# Nanobody substitutions against a YdeI/OmpD-associated protein

The target is a bacterial YdeI/OmpD-associated family protein.

Target sequence: MPGYLRQALEERGLMDAYQARPPYQRNDYVGWIDRAKRSETKVRQLEQMLDELATGDRYMKMPYHAKTAPGGNAPPGARASGLQC

Starting nanobody, numbered sequentially along the chain: QWQLVESGGGLVQAGGSLRLSCTASGFPVRTKAMGWYRQTAGNEREWVAAIIKYGVALYADSVKGRFTISRDNAKNTVYLQMNSLKPEDTAVYYCAAYRESRDNDDEYEPYWGQGTPVTVSS

Predicted starting complex, target first:
Amino acid sequence: MPGYLRQALEERGLMDAYQARPPYQRNDYVGWIDRAKRSETKVRQLEQMLDELATGDRYMKMPYHAKTAPGGNAPPGARASGLQC
Amino acid sequence: QWQLVESGGGLVQAGGSLRLSCTASGFPVRTKAMGWYRQTAGNEREWVAAIIKYGVALYADSVKGRFTISRDNAKNTVYLQMNSLKPEDTAVYYCAAYRESRDNDDEYEPYWGQGTPVTVSS
Repeated sequence: MPGYLRQALEERGLMDAYQARPPYQRNDYVGWIDRAKRSETKVRQLEQMLDELATGDRYMKMPYHAKTAPGGNAPPGARASGLQC
Repeated sequence: QWQLVESGGGLVQAGGSLRLSCTASGFPVRTKAMGWYRQTAGNEREWVAAIIKYGVALYADSVKGRFTISRDNAKNTVYLQMNSLKPEDTAVYYCAAYRESRDNDDEYEPYWGQGTPVTVSS
């Protein structure tokens, strides 16, 4: 993990939320942000990751539910969240 | 609409310090990632530093440990404190506001200020 990504997760108190994500999500976030060609894109992608970890309900703008969320076996359709990706 | 005004540039001796300011209007700086870029004649703009909306600072390797980006939300202003200046730091410095993107656009263009020239003499 690049130092700037580790620093951002730690300063925001989001390292635990990051580590709780599935391995493919963690690898995808790091690869996506670190491979951005322009700093503008890298900044945007870093902010998106931090936003999604802070709310806990998104991955790459798609809905995400943590394994131990309250009501963890609820069917996806039973939740009247109306969330958009 | 959106406006970014840089100030604080000038002539300084190598080893000296300078503080650049960028005052924004039309949007609160606390809601955007903000950055500094620099440009020498005949070259593309080079990224120097950014501060994301969460307050985390990022730096180019060439300026790490010498430059500090910060912001004052009450004054709607972003700063670049430049210490231990070298002649290689001579450039026009531009403030940038990074627009939020809602699309899968790989790239979105920042909104740019007019620039403030910095000359570091030996």

All structures and binding effects described here are computed predictions rather than measurements.

## Ser101Asp

Problem: Is the predicted effect of Ser101Asp on affinity positive, negative, or null?

Solution: Essentially null. Serine and aspartate at this CDR3 position both only graze the target's Arg44. The binder's Asp103 gains a salt bridge to target Lys61, with no evident net benefit. The parent, meaning the best design so far, stays as it is.

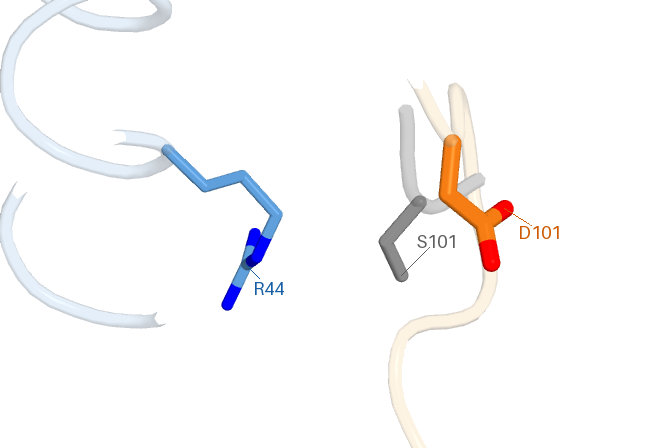
Ser101Asp, with the old side chain in gray, the new one in orange and the target's Arg44 in blue. Only one of the repeated predictions is pictured each time, with dashes for its possible hydrogen bonds; the text follows the consensus of the predictions, so the two can differ.

## Ala33Trp

Problem: Is Ala33Trp expected to enhance or reduce affinity?

Solution: It is expected to reduce it greatly, and is dropped. Ala33 in CDR1 lightly touches target Val43 and Glu47, whereas the mutant cannot be placed reliably on the target. There is probably too little room for an indole ring against this helix.

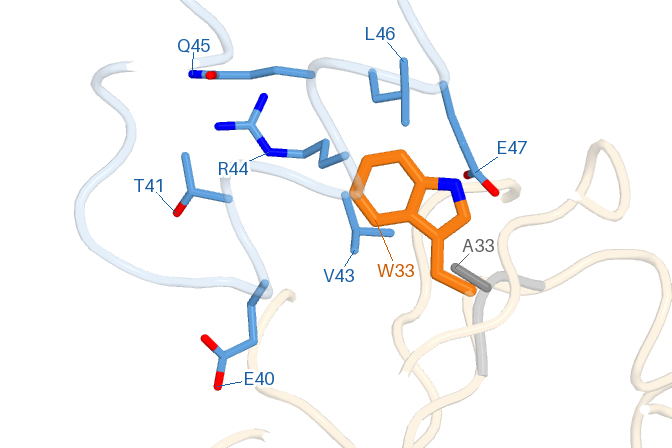
Ala33Trp laid onto the parent's pose, with target residues including Val43, Arg44 and Glu47.

## Val56Thr

Problem: Is complex formation predicted to be favoured or disfavoured by Val56Thr?

Solution: Favoured. Val56 in CDR2 rests against target Ala8. Threonine keeps that contact, adds packing against target Gln7 and hydrogen-bonds to target Glu11. It is about the size of valine but carries a hydroxyl, which likely suits the polar residues on this helix. This mutant becomes the parent.

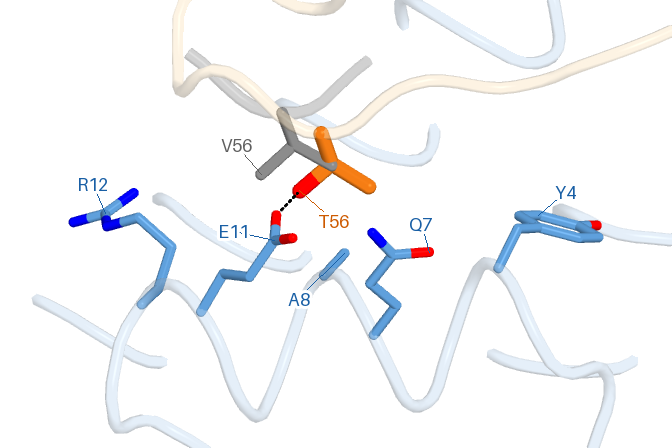
Val56Thr beside target Tyr4, Gln7, Ala8, Glu11 and Arg12.

## Tyr98Phe

Problem: Is Tyr98Phe an upgrade over the parent for predicted binding?

Solution: No, it is a downgrade, so tyrosine stays. The substitution removes a hydroxyl from this CDR3 side chain, yet either ring lies against target Glu40 and Val43. The contacts do not explain the loss.

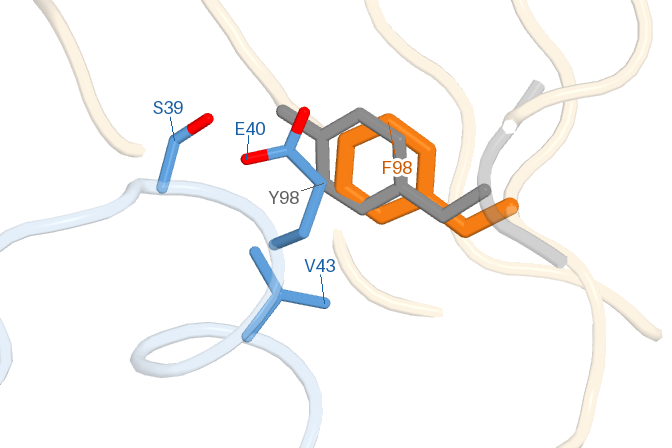
Tyr98Phe with target Ser39, Glu40 and Val43.

## Ala57Pro

Problem: Would you expect Ala57Pro to loosen the binder's hold on the target?

Solution: No, the predicted hold tightens, and proline is carried forward alongside Thr56. Ala57 in CDR2 brushes target Gln7, and proline brushes target Tyr4 as well, while the binder's Tyr108 loses its packing against target Glu40. These small shifts offer no clear reason for the gain.

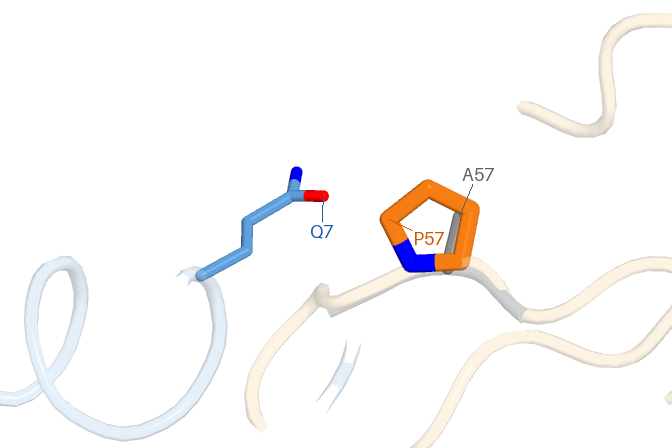
Ala57Pro next to target Gln7.

## Pro57Gly

Problem: Does Pro57Gly have a positive, negative, or null effect on computed affinity?

Solution: Roughly null, so the parent keeps proline. Glycine stays in faint contact with target Tyr4 but leaves Gln7, and the binder's Ser101 gains a hydrogen bond to target Arg44. Since flexible glycine does about as well, rigidity alone is unlikely to explain proline's advantage over alanine.

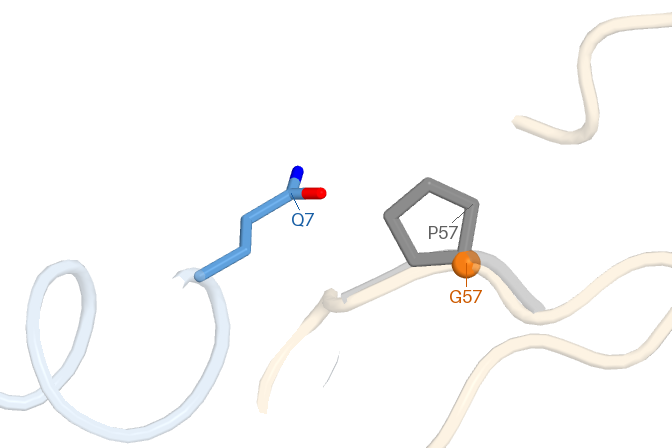
Pro57Gly shown with target Gln7.

## Gly55Tyr

Problem: Is Gly55Tyr expected to be affinity-enhancing or affinity-reducing?

Solution: It is expected to be strongly reducing, and glycine stays. Gly55 in CDR2 just reaches target Glu11, and with tyrosine there no convincing complex emerges. The ring may crowd the target helix, or the loop may need a backbone shape that glycine adopts more easily.

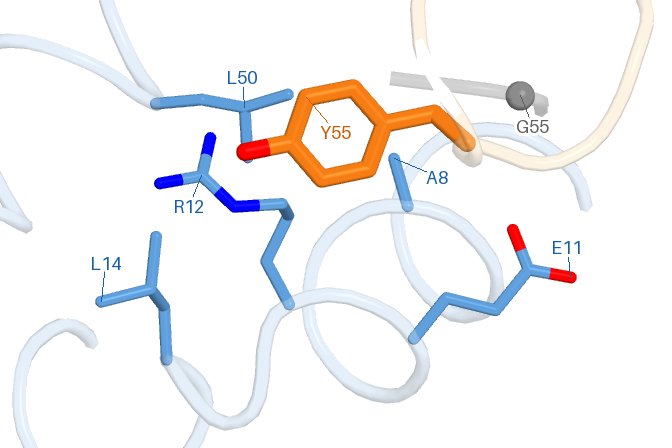
Gly55Tyr superimposed on the parent's pose, with target residues including Ala8, Glu11 and Arg12.

## Ile52Thr

Problem: Does Ile52Thr favour or disfavour the modelled complex?

Solution: It heavily disfavours it and is set aside. Ile52 in CDR2 nestles against target Val43, Leu46 and Glu47, while the mutant's placement is uncertain. Smaller and more polar, threonine probably covers this largely hydrophobic patch poorly.

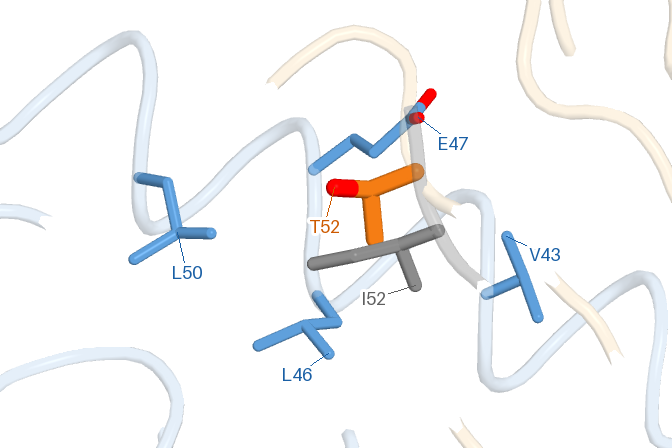
Ile52Thr with target Val43, Leu46, Glu47 and Leu50.

## Tyr98His

Problem: Is Tyr98His predicted to be a binding upgrade over the parent?

Solution: No, it is a large downgrade and is not kept. In this parent, Tyr98 packs against target Glu40 and Val43 and also hydrogen-bonds to target Ser39. Histidine yields no dependable binding arrangement. Its more polar ring may be a poor partner for the target's Val43.

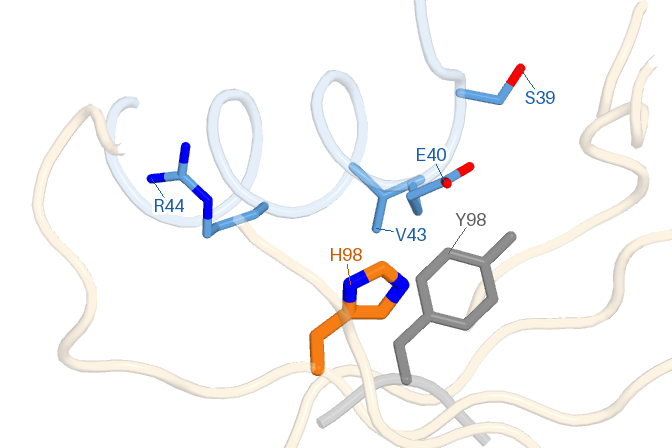
Tyr98His with target Ser39, Glu40, Val43 and Arg44.

## Leu58Trp

Problem: Would you expect Leu58Trp to loosen the nanobody's grip?

Solution: Yes, the predicted grip loosens considerably, so leucine remains. Leu58 in CDR2 sits against target Tyr4, Lys42 and Leu46, and tryptophan trades Leu46 for Val43. The binder's Tyr108 gains packing against target Arg44, but its Ile52 parts from target Val43, its Tyr54 from target Glu47, and its Tyr98 loses the hydrogen bond to target Ser39. The larger ring seems to fit only by disturbing the rest of the interface.

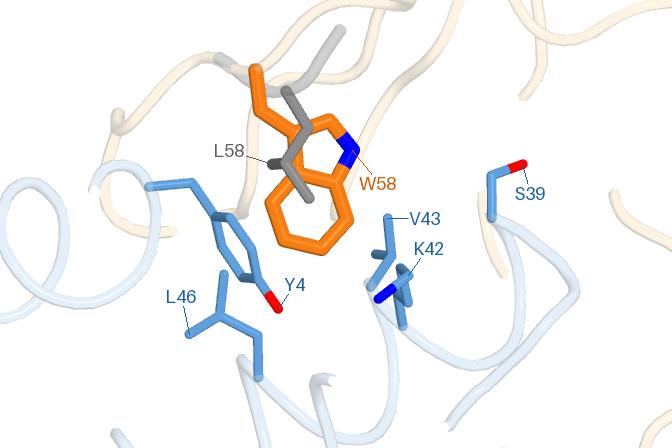
Leu58Trp among target Tyr4, Ser39, Lys42, Val43 and Leu46.

## Tyr54Trp

Problem: Is the modelled effect of Tyr54Trp on affinity positive, negative, or null?

Solution: Strongly negative, and the parent is retained. Tyr54 in CDR2 lies against target Arg12, Glu47 and Leu50 and hydrogen-bonds to target Asp51. Tryptophan also bonds to Asp51 and, while losing Glu47, spreads onto target Leu14, Asp51 and Ala54. However, the binder's Thr56 loses its packing against target Gln7 and its bond to Glu11, and the binder's Tyr98 loses its bond to target Ser39. Broader local contact apparently comes at the expense of the fit elsewhere.

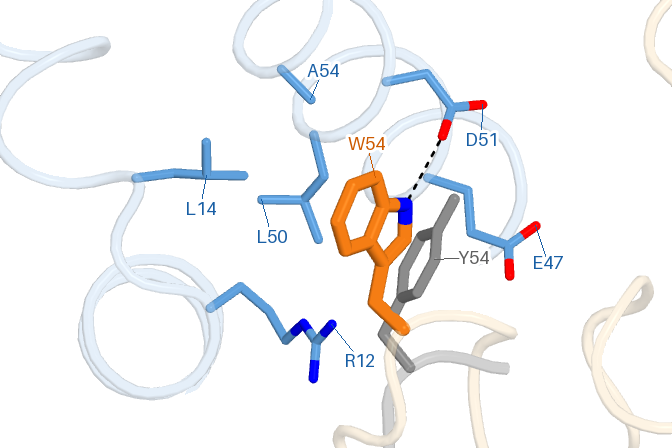
Tyr54Trp among target Arg12, Leu14, Glu47, Leu50, Asp51 and Ala54.

## Ile52Asn

Problem: Is Ile52Asn expected to raise or lower affinity?

Solution: It is expected to lower it sharply, so isoleucine stays. The parent's packing against target Val43, Leu46 and Glu47 gives way to a poorly defined complex. Asparagine is close to isoleucine in size but polar, so this result and the threonine one together suggest a need for a hydrophobic side chain.

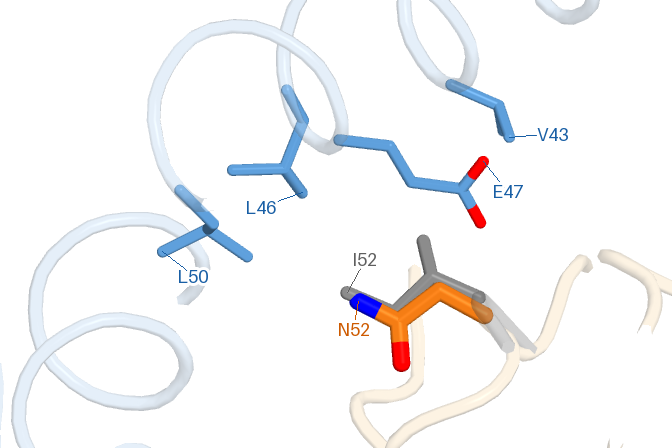
Ile52Asn laid onto the parent's pose, with target Val43, Leu46, Glu47 and Leu50.

## Thr56Arg

Problem: Is predicted complex formation favoured or disfavoured by Thr56Arg?

Solution: Strongly disfavoured, and threonine is retained. Thr56 fits against target Gln7 and Ala8 and hydrogen-bonds to Glu11, whereas the mutant has no trustworthy docked position. Arginine could in principle pair with that glutamate, but it is probably too long for a site that accommodates valine and threonine.

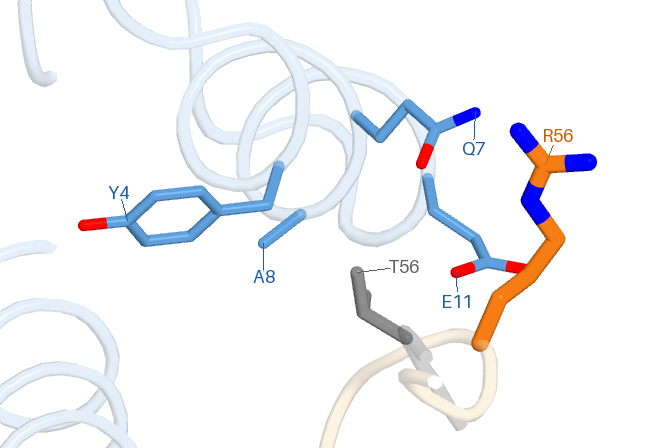
Thr56Arg with target Tyr4, Gln7, Ala8 and Glu11.

## Tyr98Leu

Problem: Is Tyr98Leu an upgrade over the parent in computed binding?

Solution: Yes, it is a large upgrade, and this mutant becomes the parent. Leucine gives up the hydrogen bond to target Ser39 but still packs against Glu40 and Val43. Elsewhere, the binder's Tyr37 gains packing against target Glu40, its Asp106 a salt bridge to target Lys61, and its Glu107 a hydrogen bond to target Thr41. A compact aliphatic side chain may let the surfaces settle together better than the rings of tyrosine, phenylalanine or histidine do.

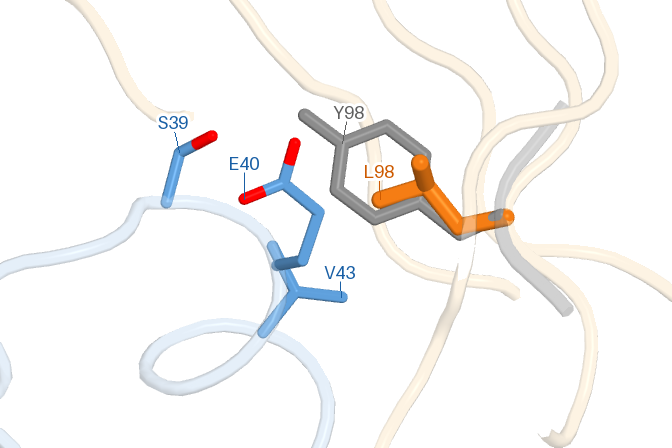
Tyr98Leu with target Ser39, Glu40 and Val43.

## Tyr108Gln

Problem: Would you expect Tyr108Gln to loosen the hold on the target?

Solution: Yes, the modelled hold is far looser, and the substitution is dropped. Tyr108 in CDR3 lies across target Val43, Arg44 and Glu47 and hydrogen-bonds to Glu47. Glutamine makes no lasting contact. The binder also loses Tyr37's packing against target Glu40 and Asp106's salt bridge to target Lys61, suggesting that the broad ring helps seat CDR3 and its surroundings.

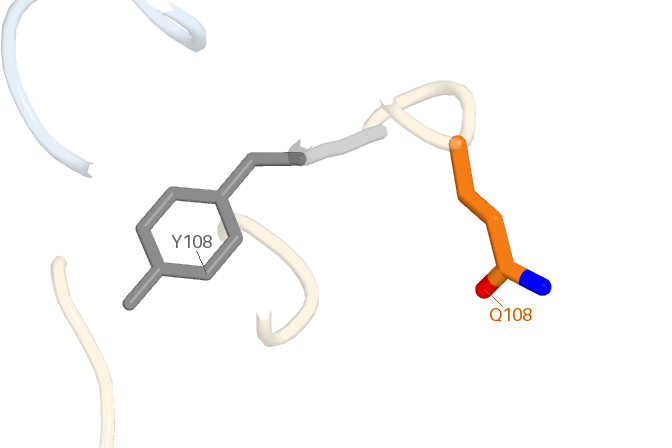
Tyr108Gln with the parent laid onto the mutant's pose and no target residue near enough to draw.

## Pro57Gln

Problem: Is the effect of Pro57Gln on predicted affinity positive, negative, or null?

Solution: Negative, so proline stays. Both residues only skim target Tyr4 and Gln7, and the contacts leave the difference unexplained. Proline and glycine, both common in turns, fare better here than alanine and glutamine, which may point to an effect on loop shape.

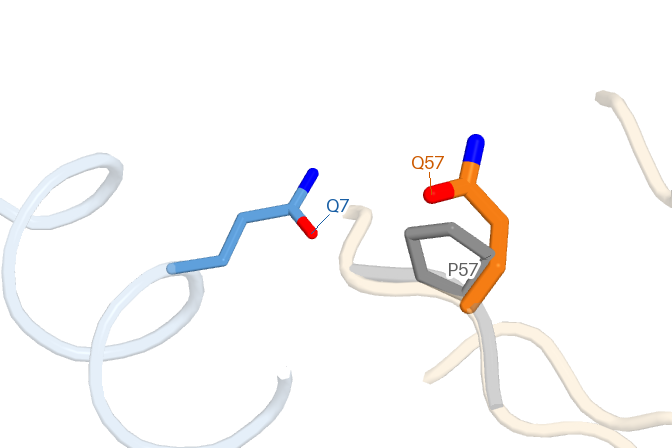
Pro57Gln next to target Gln7.

## Tyr54Arg

Problem: Is Tyr54Arg expected to enhance or reduce affinity?

Solution: It is expected to reduce it greatly, and the parent stands. Tyr54 rests on target Arg12, Glu47, Leu50 and Asp51 and hydrogen-bonds to Asp51, while the mutant finds no well-supported position. Despite the acidic residues nearby, arginine may fail to reproduce the ring's fit, and it could be repelled by the target's Arg12.

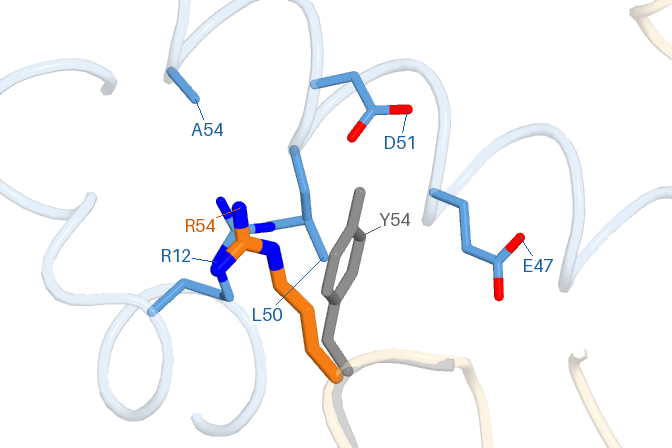
Tyr54Arg superimposed on the parent's pose, with target Arg12, Glu47, Leu50, Asp51 and Ala54.

## Val56Thr+Ala57Pro+Tyr98Leu

The best design in the series carries Val56Thr+Ala57Pro+Tyr98Leu. It is predicted to bind far better than the starting nanobody, and its interface is modelled with confidence.

Final sequence: QWQLVESGGGLVQAGGSLRLSCTASGFPVRTKAMGWYRQTAGNEREWVAAIIKYGTPLYADSVKGRFTISRDNAKNTVYLQMNSLKPEDTAVYYCAALRESRDNDDEYEPYWGQGTPVTVSS

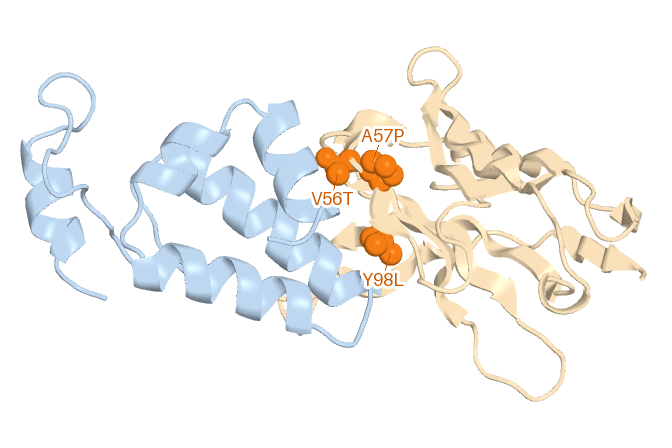
The whole final complex, with the target in pale blue, the binder in pale orange and the side chains of Val56Thr+Ala57Pro+Tyr98Leu as orange spheres.

## What this target wants from a binder

The predictions favour hydrophobic packing around the target's Val43, supplied by the binder's Ile52, Leu98 and Tyr108. Positions 52 and 98 do best with branched aliphatic side chains, as does position 58, where leucine meets target Tyr4 and Lys42.

They also favour side chains that both pack and offer a hydrogen bond to an acidic residue: binder Tyr54 to target Asp51, Thr56 to target Glu11, and Tyr108 to target Glu47. Position 57 makes little contact and does best with proline or glycine. Further contacts, untested by substitution, join the binder's Tyr37, Trp47 and Pro110 to the target around Ser39 and Glu40, its Lys53 to target Glu47, and its Asp105 and Asp106 to target Lys61.

The predictions argue against bulky residues at binder positions 33, 55 and 56, polar ones at 52, aromatic rings at 98, glutamine at 57 or 108, arginine at 54, and tryptophan at 54 or 58. A side chain that touches more of this target can still lower predicted affinity, so each substitution is best judged by how the whole interface fits.